A protein surface that mixes exposed hydrophobic side chains with charged and amide groups sets an antibody a double problem: it must cover the greasy patches while finding partners for the polar groups it cuts off from water. The site here, on the BRCT domain of DNA ligase from Ehrlichia canis, was a surface of this kind.

Target sequence: SHLSLLHGKTIVFTGELSNMSRHEAKTKSETAGAKVSSSLSKNTDFLIVGNNPGSKYKKAQSLNIQILTEDLWLQYISPNTNEN

Starting antibody Fv: VH: QVQLVQSGAEVKKPGASVKVSCKASGYNFLRYFIHWVRQAPGQGLEWMGRIFPGFGLIKYAPRLQDRVTMTRDTSTSTVYMELSSLRSEDTAVYYCARDDSLDESMAYWGQGTTVTVSS VL: DVVMTQSPLSLPVTLGQPASISCKSSQSLVDSFGNTYLNWFQQRPGQSPRRLIYEVSKRASGVPDRFSGSGSGTDFTLKISRVEAEDVGVYYCMQHHGGLATFGQGTRLEIK

A model of the two together, with the target as the first chain:
């Protein structure tokens, strides 16, 4: 299965990612079934934070949006070990 | 049970390469970073790099980046570390270690692989 | 680039007495969320390393409560409240901020 722990979830990226570009991160997240948005809203499930995250971090706190580090996000979007 | 089982001891001549394997079992191989760490006789631990098997994402220690290559085979749940242009100072025990669900903590360690570089 | 400096490098201790190991980093290990990327490992003679403490002060599963970690920023300490014979070995601090890890030089703990 290619389903991930983020399937059906809405996520937003902020800050600089250390493992890949923002474009690559968006593509991998969408392949894993997540919805990627450019701006935070009350419907955002997770803010994925890289280095120097800026104003989106403060907004996430005010909206009580859960924060994921880049490395934890990688764990969440990885598929199961099944070969489909 | 999380297990990391490494390949057997190697004896190499200077200038050769060595490829050490680390076979993972008991967990989702694609979801956790695996690190390589070596220890020369009587010396401390030296981090060599890490790989995220799910996407093949790699970071190397800057001191070794010109000579080390890390790869993985998702069909056998195995990571590999290859060190080229071997020197006598590369004699060491080489370990693989896996993070847990917390960032990069090296929670589980393989049994180690002794690599001896001698003329 | 982050250098981890341990002291002492050799630590003889009388059985049942406390032990303390210092670890200093050349840079702050704290990220913008307050997470601190500092672990402690134990390596008994002839064995692979094992994790003792993660995130400065959190004991790994199966680690006795006589082990404790503390510190902040750049200065960290591992304490053993009462040293037992099984504690003989080498202790390493490790930082992993930014996905690049470095170990301290190690502290060899021996029973007098």
């Amino acid at each position: 299965s290619h389903l991930s722990l983020l399937h059906g979830k809405t996520i937003v990226f902020t800050g600089e990612l250390s493992n890949m570009s923002r474009h690559e991160a968006k593509t991998k997240s969408e392949t894993a079934g997540a919805k990627v948005s450019s701006s935070l809203s009350k419907n955002t499930d997770f803010l994925i934070v890289g280095n120097n995250p800026g104003s989106k971090y403060k907004k996430a706190q005010s909206l009580n949006i859960q924060i994921l580090t880049e490395d934890l996000w990688l764990q969440y979007i990885s598929p199961n070990t099944n070969e489909n | 049970q999380v297990q990391l089982v490494q390949s057997g001891a190697e004896v190499k001549k200077p200038g050769a390469s060595v490829k050490v394997s680390c076979k993972a079992s008991g967990y989702n191989f694609l979801r956790y970073f695996i690190h390589w760490v070596r220890q020369a006789p009587g010396q401390g631990l030296e981090w060599m790099g890490r790989i995220f098997p799910g996407f093949g994402l790699i970071k190397y220690a800057p001191r070794l980046q010109d000579r080390v290559t890390m790869t993985r085979d998702t069909s056998t749940s195995t990571v590999y570390m290859e060190l080229s242009s071997l020197r006598s100072e590369d004699t060491a025990v080489y370990y693989c270690a896996r993070d847990d669900s917390l960032d990069e903590s090296m929670a589980y360690w393989g049994q180690g692989t002794t690599v001896t570089v001698s003329s | 680039d982050v250098v981890m400096t341990q002291s002492p490098l050799s630590l003889p201790v009388t059985l049942g007495q406390p032990a303390s190991i210092s670890c200093k980093s050349s840079q702050s290990l704290v990220d913008s969320f307050g997470n601190t990327y500092l672990n402690w490992f134990q390596q008994r003679p002839g064995q692979s390393p094992r994790r003792l403490i993660y995130e400065v002060s959190k004991r790994a599963s199966g680690v006795p409560d006589r082990f404790s970690g503390s510190g902040s920023g750049t200065d960290f300490t591992l304490k053993i409240s009462r040293v037992e014979a099984e504690d003989v070995g080498v202790y390493y601090c490790m930082q992993h901020h930014g996905g690049l890890a470095t170990f301290g030089q190690g502290t060899r703990l021996e029973i007098k």

Every structure and outcome described here was computed, and none was checked by experiment. Residues are numbered sequentially along each chain, not by an antibody scheme. In each trial a script made two swaps in the working design, meaning the best design so far, so an outcome belonged to the pair.

## Trial 1: heavy-chain R31F and F55E

In the starting design, heavy-chain R31 hydrogen-bonded to target N80 and the backbone of target S78, while heavy-chain F55 lay against target K28, L74 and I77. With R31F and F55E, predicted binding was sharply reduced. The variant could not be placed reliably on the target, so its contacts were unknown. Losing the arginine's hydrogen bonds and pushing a charge into a largely hydrophobic patch were both plausible causes.

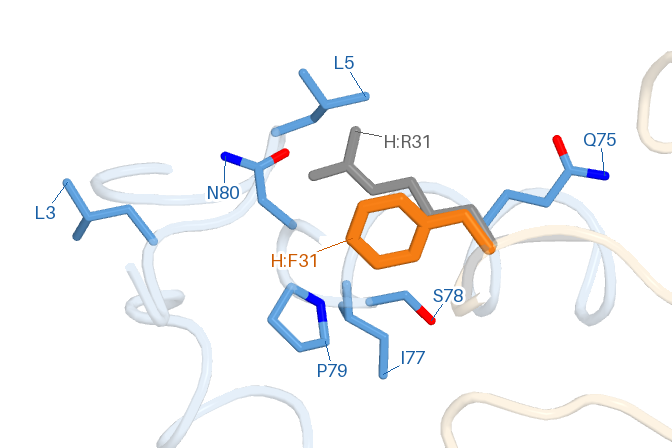
Heavy-chain R31F laid onto the earlier pose near target S78, P79 and N80, with the old side chain gray, the new one orange and target residues blue. Each close-up shows one of several predicted models, with close polar atoms joined by dashes; only those that persist from model to model count as bonds in the text.

## Trial 2: heavy-chain F29Y and F55H

Heavy-chain F29Y changed a residue with no lasting target contact, and F55H replaced the ring beside target K28, L74 and I77. Predicted affinity fell steeply, and no dependable complex emerged. Histidine is smaller and more polar than phenylalanine and may have covered the patch poorly, although the added hydroxyl on heavy-chain Y29 could also have disturbed its own loop.

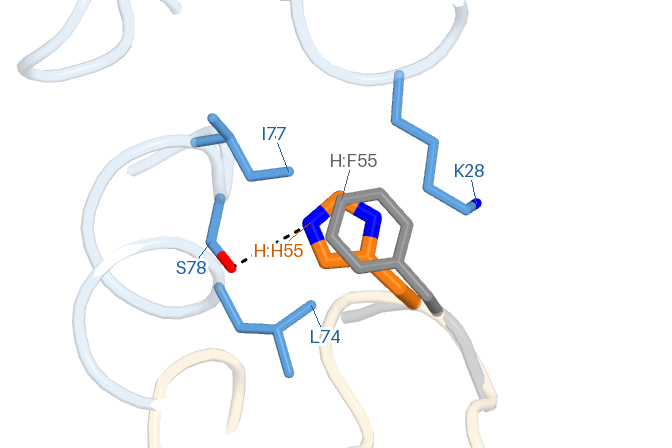
Heavy-chain F55H beside target K28, L74 and I77.

## Trial 3: heavy-chain F55Y and D103Y

Heavy-chain F55Y altered the same ring, while D103Y removed an acid that sat near another, target D71. Predicted binding was essentially unchanged, and the starting design stayed. Heavy-chain Y55 still met target K28, L74 and I77, suggesting that a six-membered aromatic ring suited this patch. Heavy-chain Y103 only grazed target T69, and light-chain F33 traded target P53 for T69.

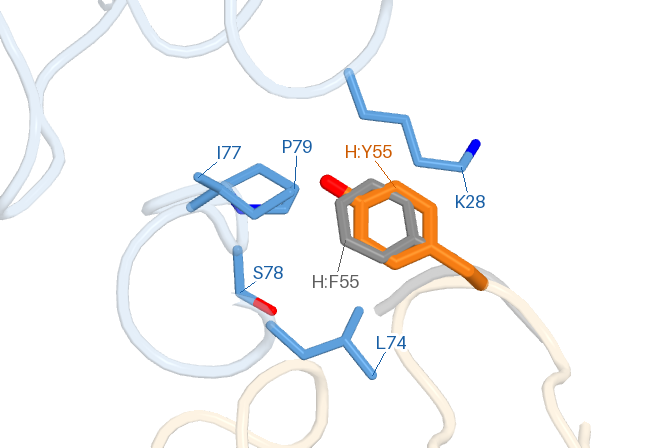
Heavy-chain F55Y with target K28, L74 and I77.

## Trial 4: heavy-chain F33M and D103L

Heavy-chain F33 rested on target D71 and L74, and heavy-chain D103 lay close to that same aspartate. Making them methionine and leucine was expected to reduce affinity greatly. No trustworthy arrangement of the complex resulted. A flexible methionine may have been a poor substitute for a flat, rigid ring, but the leucine could not be cleared of blame.

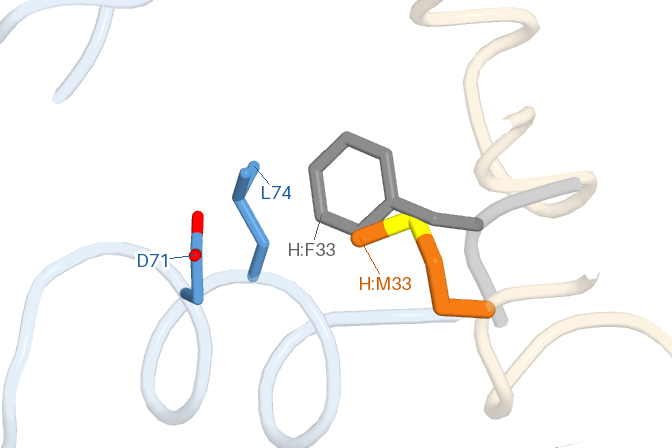
Heavy-chain F33M next to target D71 and L74.

## Trial 5: heavy-chain R50G and light-chain S32T

Heavy-chain R50G replaced the salt-bridge partner of target D71, and light-chain S32T added a methyl group to a residue touching target P53. Predicted affinity dropped a long way, leaving the binding geometry uncertain. Glycine offers no charge to pair with the aspartate and also loosens the backbone, making it the likelier culprit on chemical grounds.

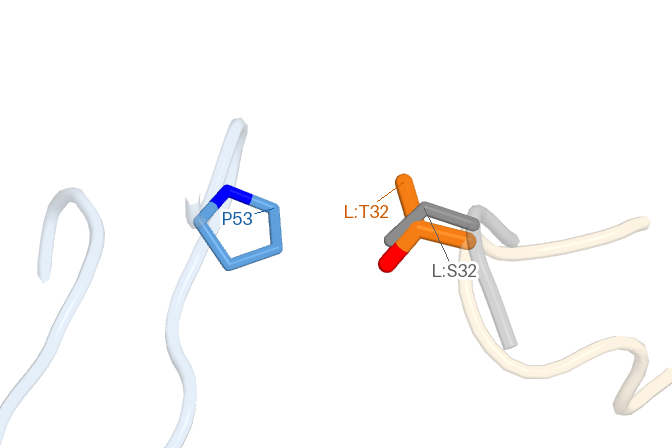
Light-chain S32T laid onto the earlier pose, beside target P53.

## Trial 6: heavy-chain F33I and light-chain S32V

Isoleucine replaced heavy-chain F33, over target D71 and L74, and valine replaced light-chain S32, next to target P53. The pair severely reduced predicted binding, and no new contacts could be assigned. Both new side chains branch close to the backbone, so their shapes may have fitted badly despite their hydrophobicity.

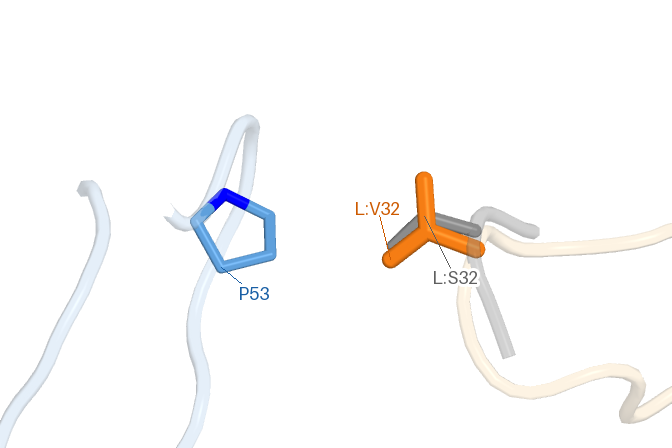
Light-chain S32V near target P53.

## Trial 7: heavy-chain N28S and L102N

Heavy-chain N28 hydrogen-bonded to the backbone of target P79 and touched target T81, whereas heavy-chain L102 had no stable partner on the target. With N28S and L102N, predicted affinity rose, and both swaps entered the working design.

Heavy-chain S28 now hydrogen-bonded to target N80 and the backbone of target T81. Heavy-chain N102 merely brushed target L72, but heavy-chain D103 no longer sat close to target D71. The gain may have come from better-placed hydrogen bonds, relief of charge repulsion, or both.

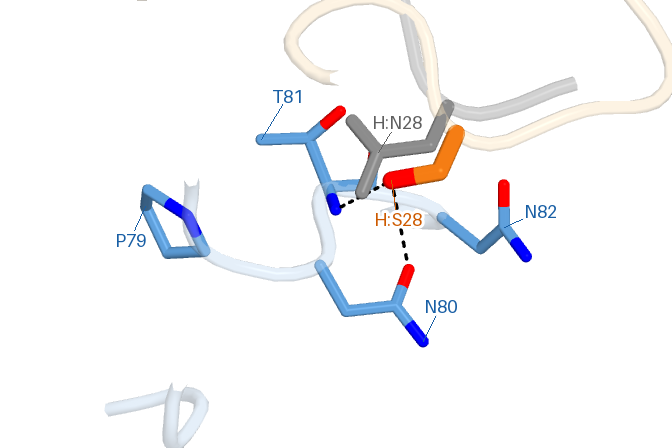
Heavy-chain N28S alongside target P79, N80 and T81.

## Trial 8: heavy-chain D99T and light-chain L100P

Heavy-chain D99T and light-chain L100P both changed residues that lacked a persistent target contact. Predicted binding improved, and the pair was carried forward.

Heavy-chain T99 hydrogen-bonded to target Q75, as did the backbone of heavy-chain D100, and heavy-chain F33 took over from heavy-chain Y32 in packing against that glutamine. Heavy-chain L57 reached target N19, while heavy-chain L30 let go of target P79 and T81. A small neutral residue probably helped satisfy the glutamine's amide. Light-chain P100 stayed off the target, so any contribution from it was presumably through loop shape.

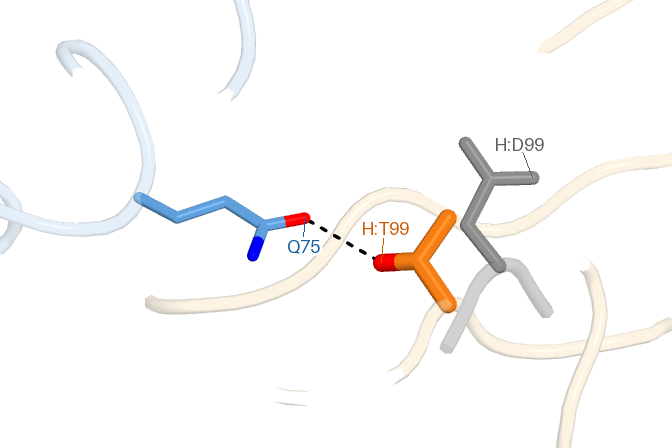
Heavy-chain D99T with target Q75.

## Trial 9: heavy-chain Y27F and R31D

Heavy-chain Y27F changed a residue that skimmed target N82 and N84, and R31D replaced an arginine now stretched across target L5, Q75, S78 and N80. Predicted affinity fell sharply. Heavy-chain D31 reached only target S78, though with a hydrogen bond, and heavy-chain F27 made no lasting contact. The short acid apparently could not replace the arginine's broad coverage, and some added packing by heavy-chain F33 and F55 did not compensate.

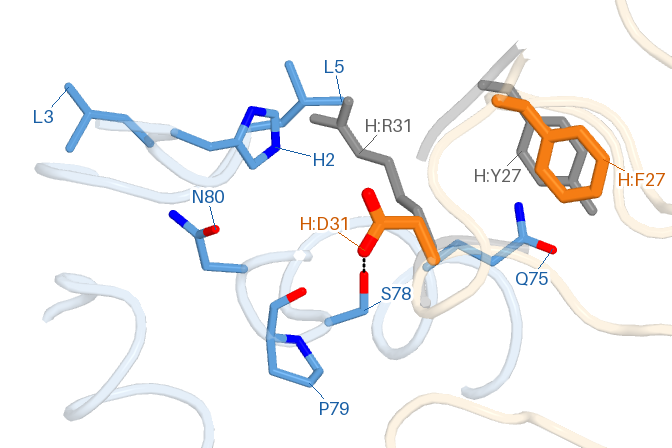
Heavy-chain R31D and Y27F, with target L5, Q75, S78 and N80.

## Trial 10: heavy-chain F52L and light-chain G34I

Heavy-chain F52L trimmed a side chain lying on target L74 and Q75, and light-chain G34I added bulk where there had been no steady contact. The combination was expected to enhance affinity and became the working design.

Heavy-chain L52 kept only target L74, while light-chain I34 found a hydrophobic partner in target I67. The backbone of heavy-chain F29 bonded to target T81, and heavy-chain L30 regained target P79 and T81 while losing its backbone bond to target S78. Heavy-chain F55 left target L74. The new isoleucine contact and the resettling of the first heavy-chain loop could each have helped.

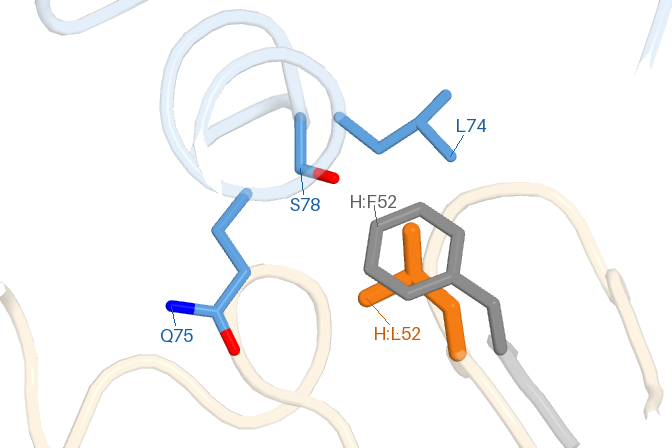
Heavy-chain F52L near target L74, Q75 and S78.

## Trial 11: heavy-chain T99N and light-chain F33L

Heavy-chain T99N changed a hydrogen-bond partner of target Q75. Light-chain F33L replaced a residue that covered target V49, P53 and Y57 and bonded to that tyrosine through its backbone. Predicted affinity held about level, and neither swap was kept.

Heavy-chain N99 preserved the bond to the glutamine, which heavy-chain Y32 also touched again, and light-chain L33 lost only target V49. Both positions seemed to tolerate substitutes of similar polarity.

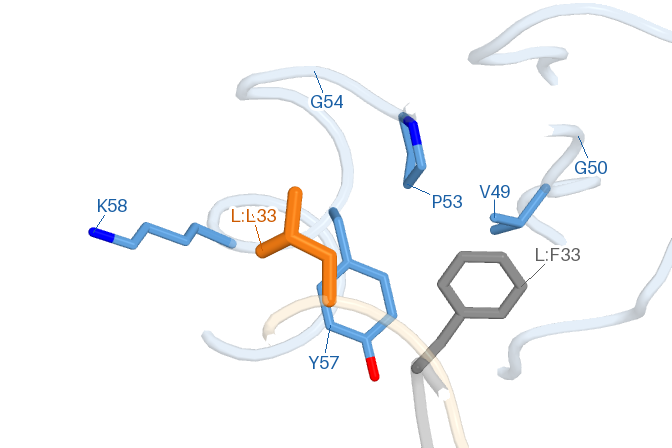
Light-chain F33L against target V49, P53 and Y57.

## Trial 12: heavy-chain L30D and L52V

Heavy-chain L30, on target P79 and T81, became aspartate, and heavy-chain L52, on target L74, became valine. Predicted binding was reduced. Heavy-chain D30 retained only the proline, V52 scarcely reached target L74 and S78, and the backbone bonds from heavy-chain F29 and F33 disappeared. Valine was probably too short, and aspartate may have been too polar to stand in for leucine.

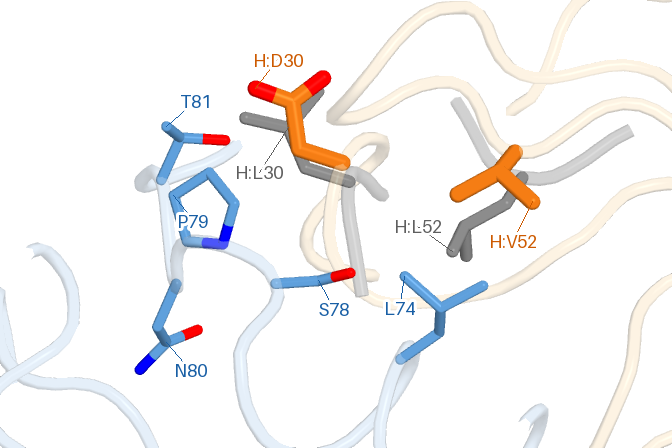
Heavy-chain L30D and L52V, with target L74, S78, P79 and T81.

## Trial 13: heavy-chain L52F and N102I

Heavy-chain L52F restored the original ring beside target L74, and N102I replaced a residue in faint contact with target L72 and Y76. Predicted affinity declined. The ring regained target Q75, and the isoleucine just grazed target L72, but heavy-chain S28 and F29 lost their hydrogen bonds to target T81. Together with trial 10, this suggested that the bulkier ring hindered the seating of the neighbouring loop, though the isoleucine may have shared the cost.

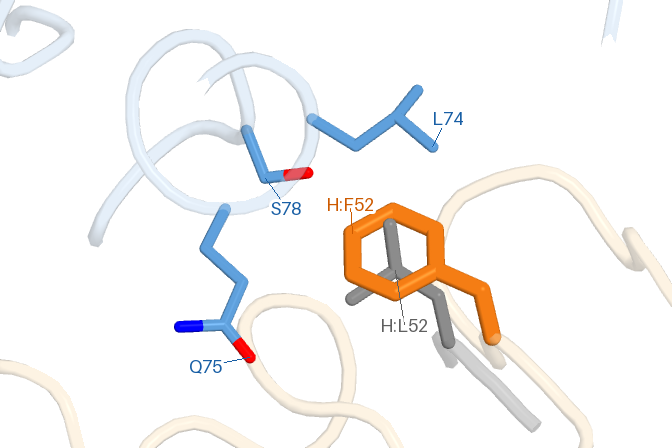
Heavy-chain L52F beside target L74, Q75 and S78.

## Trial 14: light-chain F33D and G99Y

Light-chain F33D put an acid in place of the ring over target V49, P53 and Y57, while G99Y enlarged a residue with no regular target contact. These swaps were expected to reduce affinity. Light-chain D33 held only target Y57, light-chain Y99 found no partner, and light-chain I34 came away from target I67. The likely cost was lost hydrophobic cover, which a carboxylate cannot provide.

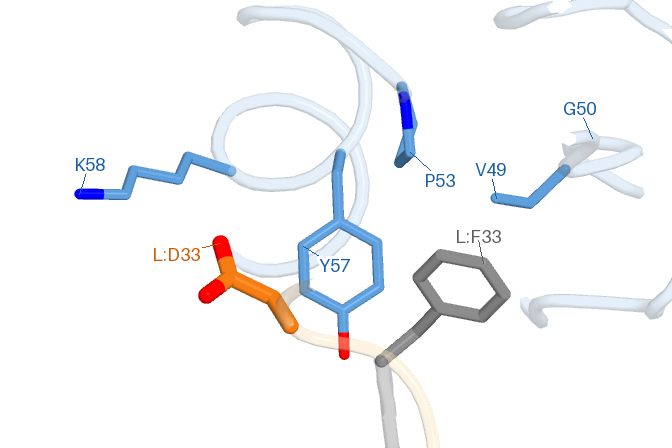
Light-chain F33D with target V49, P53 and Y57.

## Trial 15: heavy-chain F33R and light-chain F33Y

Heavy-chain F33, by now against target D71, L74 and Q75, became arginine. Light-chain F33, on target V49, P53 and Y57, became tyrosine. A large fall in predicted affinity followed.

The arginine formed a salt bridge with target D71 and hydrogen bonds with target Q75, yet abandoned target L74. The tyrosine lost target V49, and the links from heavy-chain F29 to target T81 and light-chain I34 to target I67 also went. Attractive-looking polar contacts apparently could not repay the lost packing and the cost of taking a charge out of water.

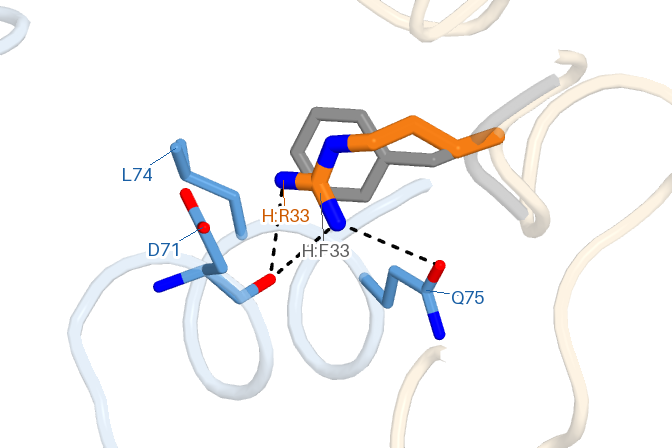
Heavy-chain F33R among target D71, L74 and Q75.

## Trial 16: heavy-chain N102D and light-chain F33Y

Light-chain F33Y, at target V49, P53 and Y57, was now paired with heavy-chain N102D, at the fringe of target L72 and Y76. Predicted binding was about the same, and the working design stood.

Heavy-chain D102 hydrogen-bonded to target Y76. Light-chain Y33 packed only against target P53, though its backbone and that of light-chain S32 bonded to target Y57. Tolerance of the tyrosine here pointed to heavy-chain F33R as the main problem in trial 15, unless the new aspartate masked a penalty.

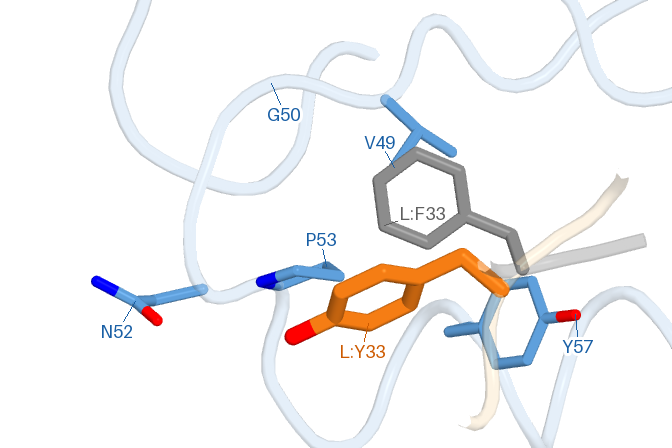
Light-chain F33Y near target V49, P53 and Y57.

## Trial 17: heavy-chain F33S and D100I

Heavy-chain F33S removed the ring on target D71, L74 and Q75, and D100I changed a residue whose backbone bonded to that glutamine. Predicted binding was greatly reduced. Heavy-chain S33 kept its own backbone bond to target Q75 but none of the packing, and heavy-chain I100 made only glancing contact there. An uncovered helix face and a lost hydrogen bond were both likely contributors.

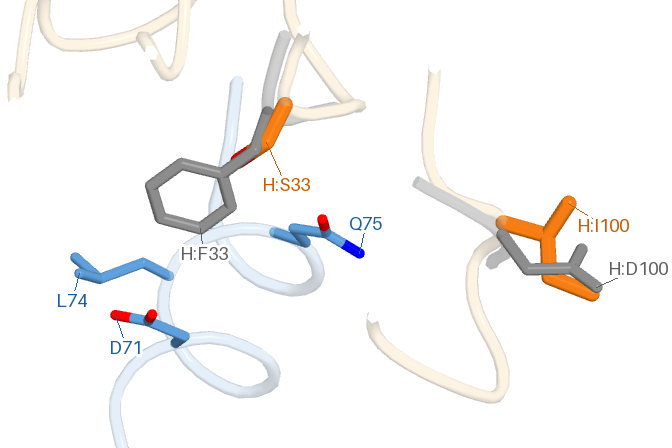
Heavy-chain F33S and D100I, with target D71, L74 and Q75.

## The resulting design

The best design overall was the one formed in trial 10, with predicted binding far better than the start's. It carried heavy-chain N28S, F52L, D99T and L102N, and light-chain G34I and L100P.

Final sequence: VH: QVQLVQSGAEVKKPGASVKVSCKASGYSFLRYFIHWVRQAPGQGLEWMGRILPGFGLIKYAPRLQDRVTMTRDTSTSTVYMELSSLRSEDTAVYYCARTDSNDESMAYWGQGTTVTVSS VL: DVVMTQSPLSLPVTLGQPASISCKSSQSLVDSFINTYLNWFQQRPGQSPRRLIYEVSKRASGVPDRFSGSGSGTDFTLKISRVEAEDVGVYYCMQHHGGPATFGQGTRLEIK

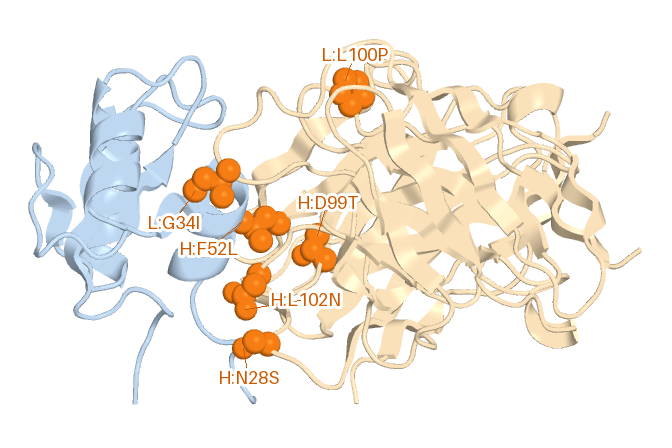
The whole final complex, with the target pale blue, the binder pale orange and side chains that differ from the start as orange spheres.

At the centre of the site, the predictions favored a close fit to the target helix bearing D71, L74 and Q75. Heavy-chain F33 lay across all of these, and every pair that replaced it, whether with methionine, isoleucine, arginine or serine, fared far worse. Around it, the favored residues were heavy-chain R50 to pair with target D71, leucine over valine or phenylalanine at heavy-chain 52, and a small neutral hydrogen-bonder, threonine or asparagine, at heavy-chain 99 for target Q75. Heavy-chain 55 accepted phenylalanine or tyrosine against target K28 and I77.

Along the target loop from S78 to T81, the predictions favored serine at heavy-chain 28, leucine at 30 and a long arginine at 31. Light-chain 33 and 34 suited hydrophobic side chains facing target P53, Y57 and I67, while the peripheral heavy-chain 102 suited a polar one.

Because swaps came in pairs, each preference remained an inference. Taken together, the predictions argued against acids at heavy-chain 30, 31 and 55 or light-chain 33, against histidine at heavy-chain 55, and against giving up either the salt bridge or the central aromatic ring.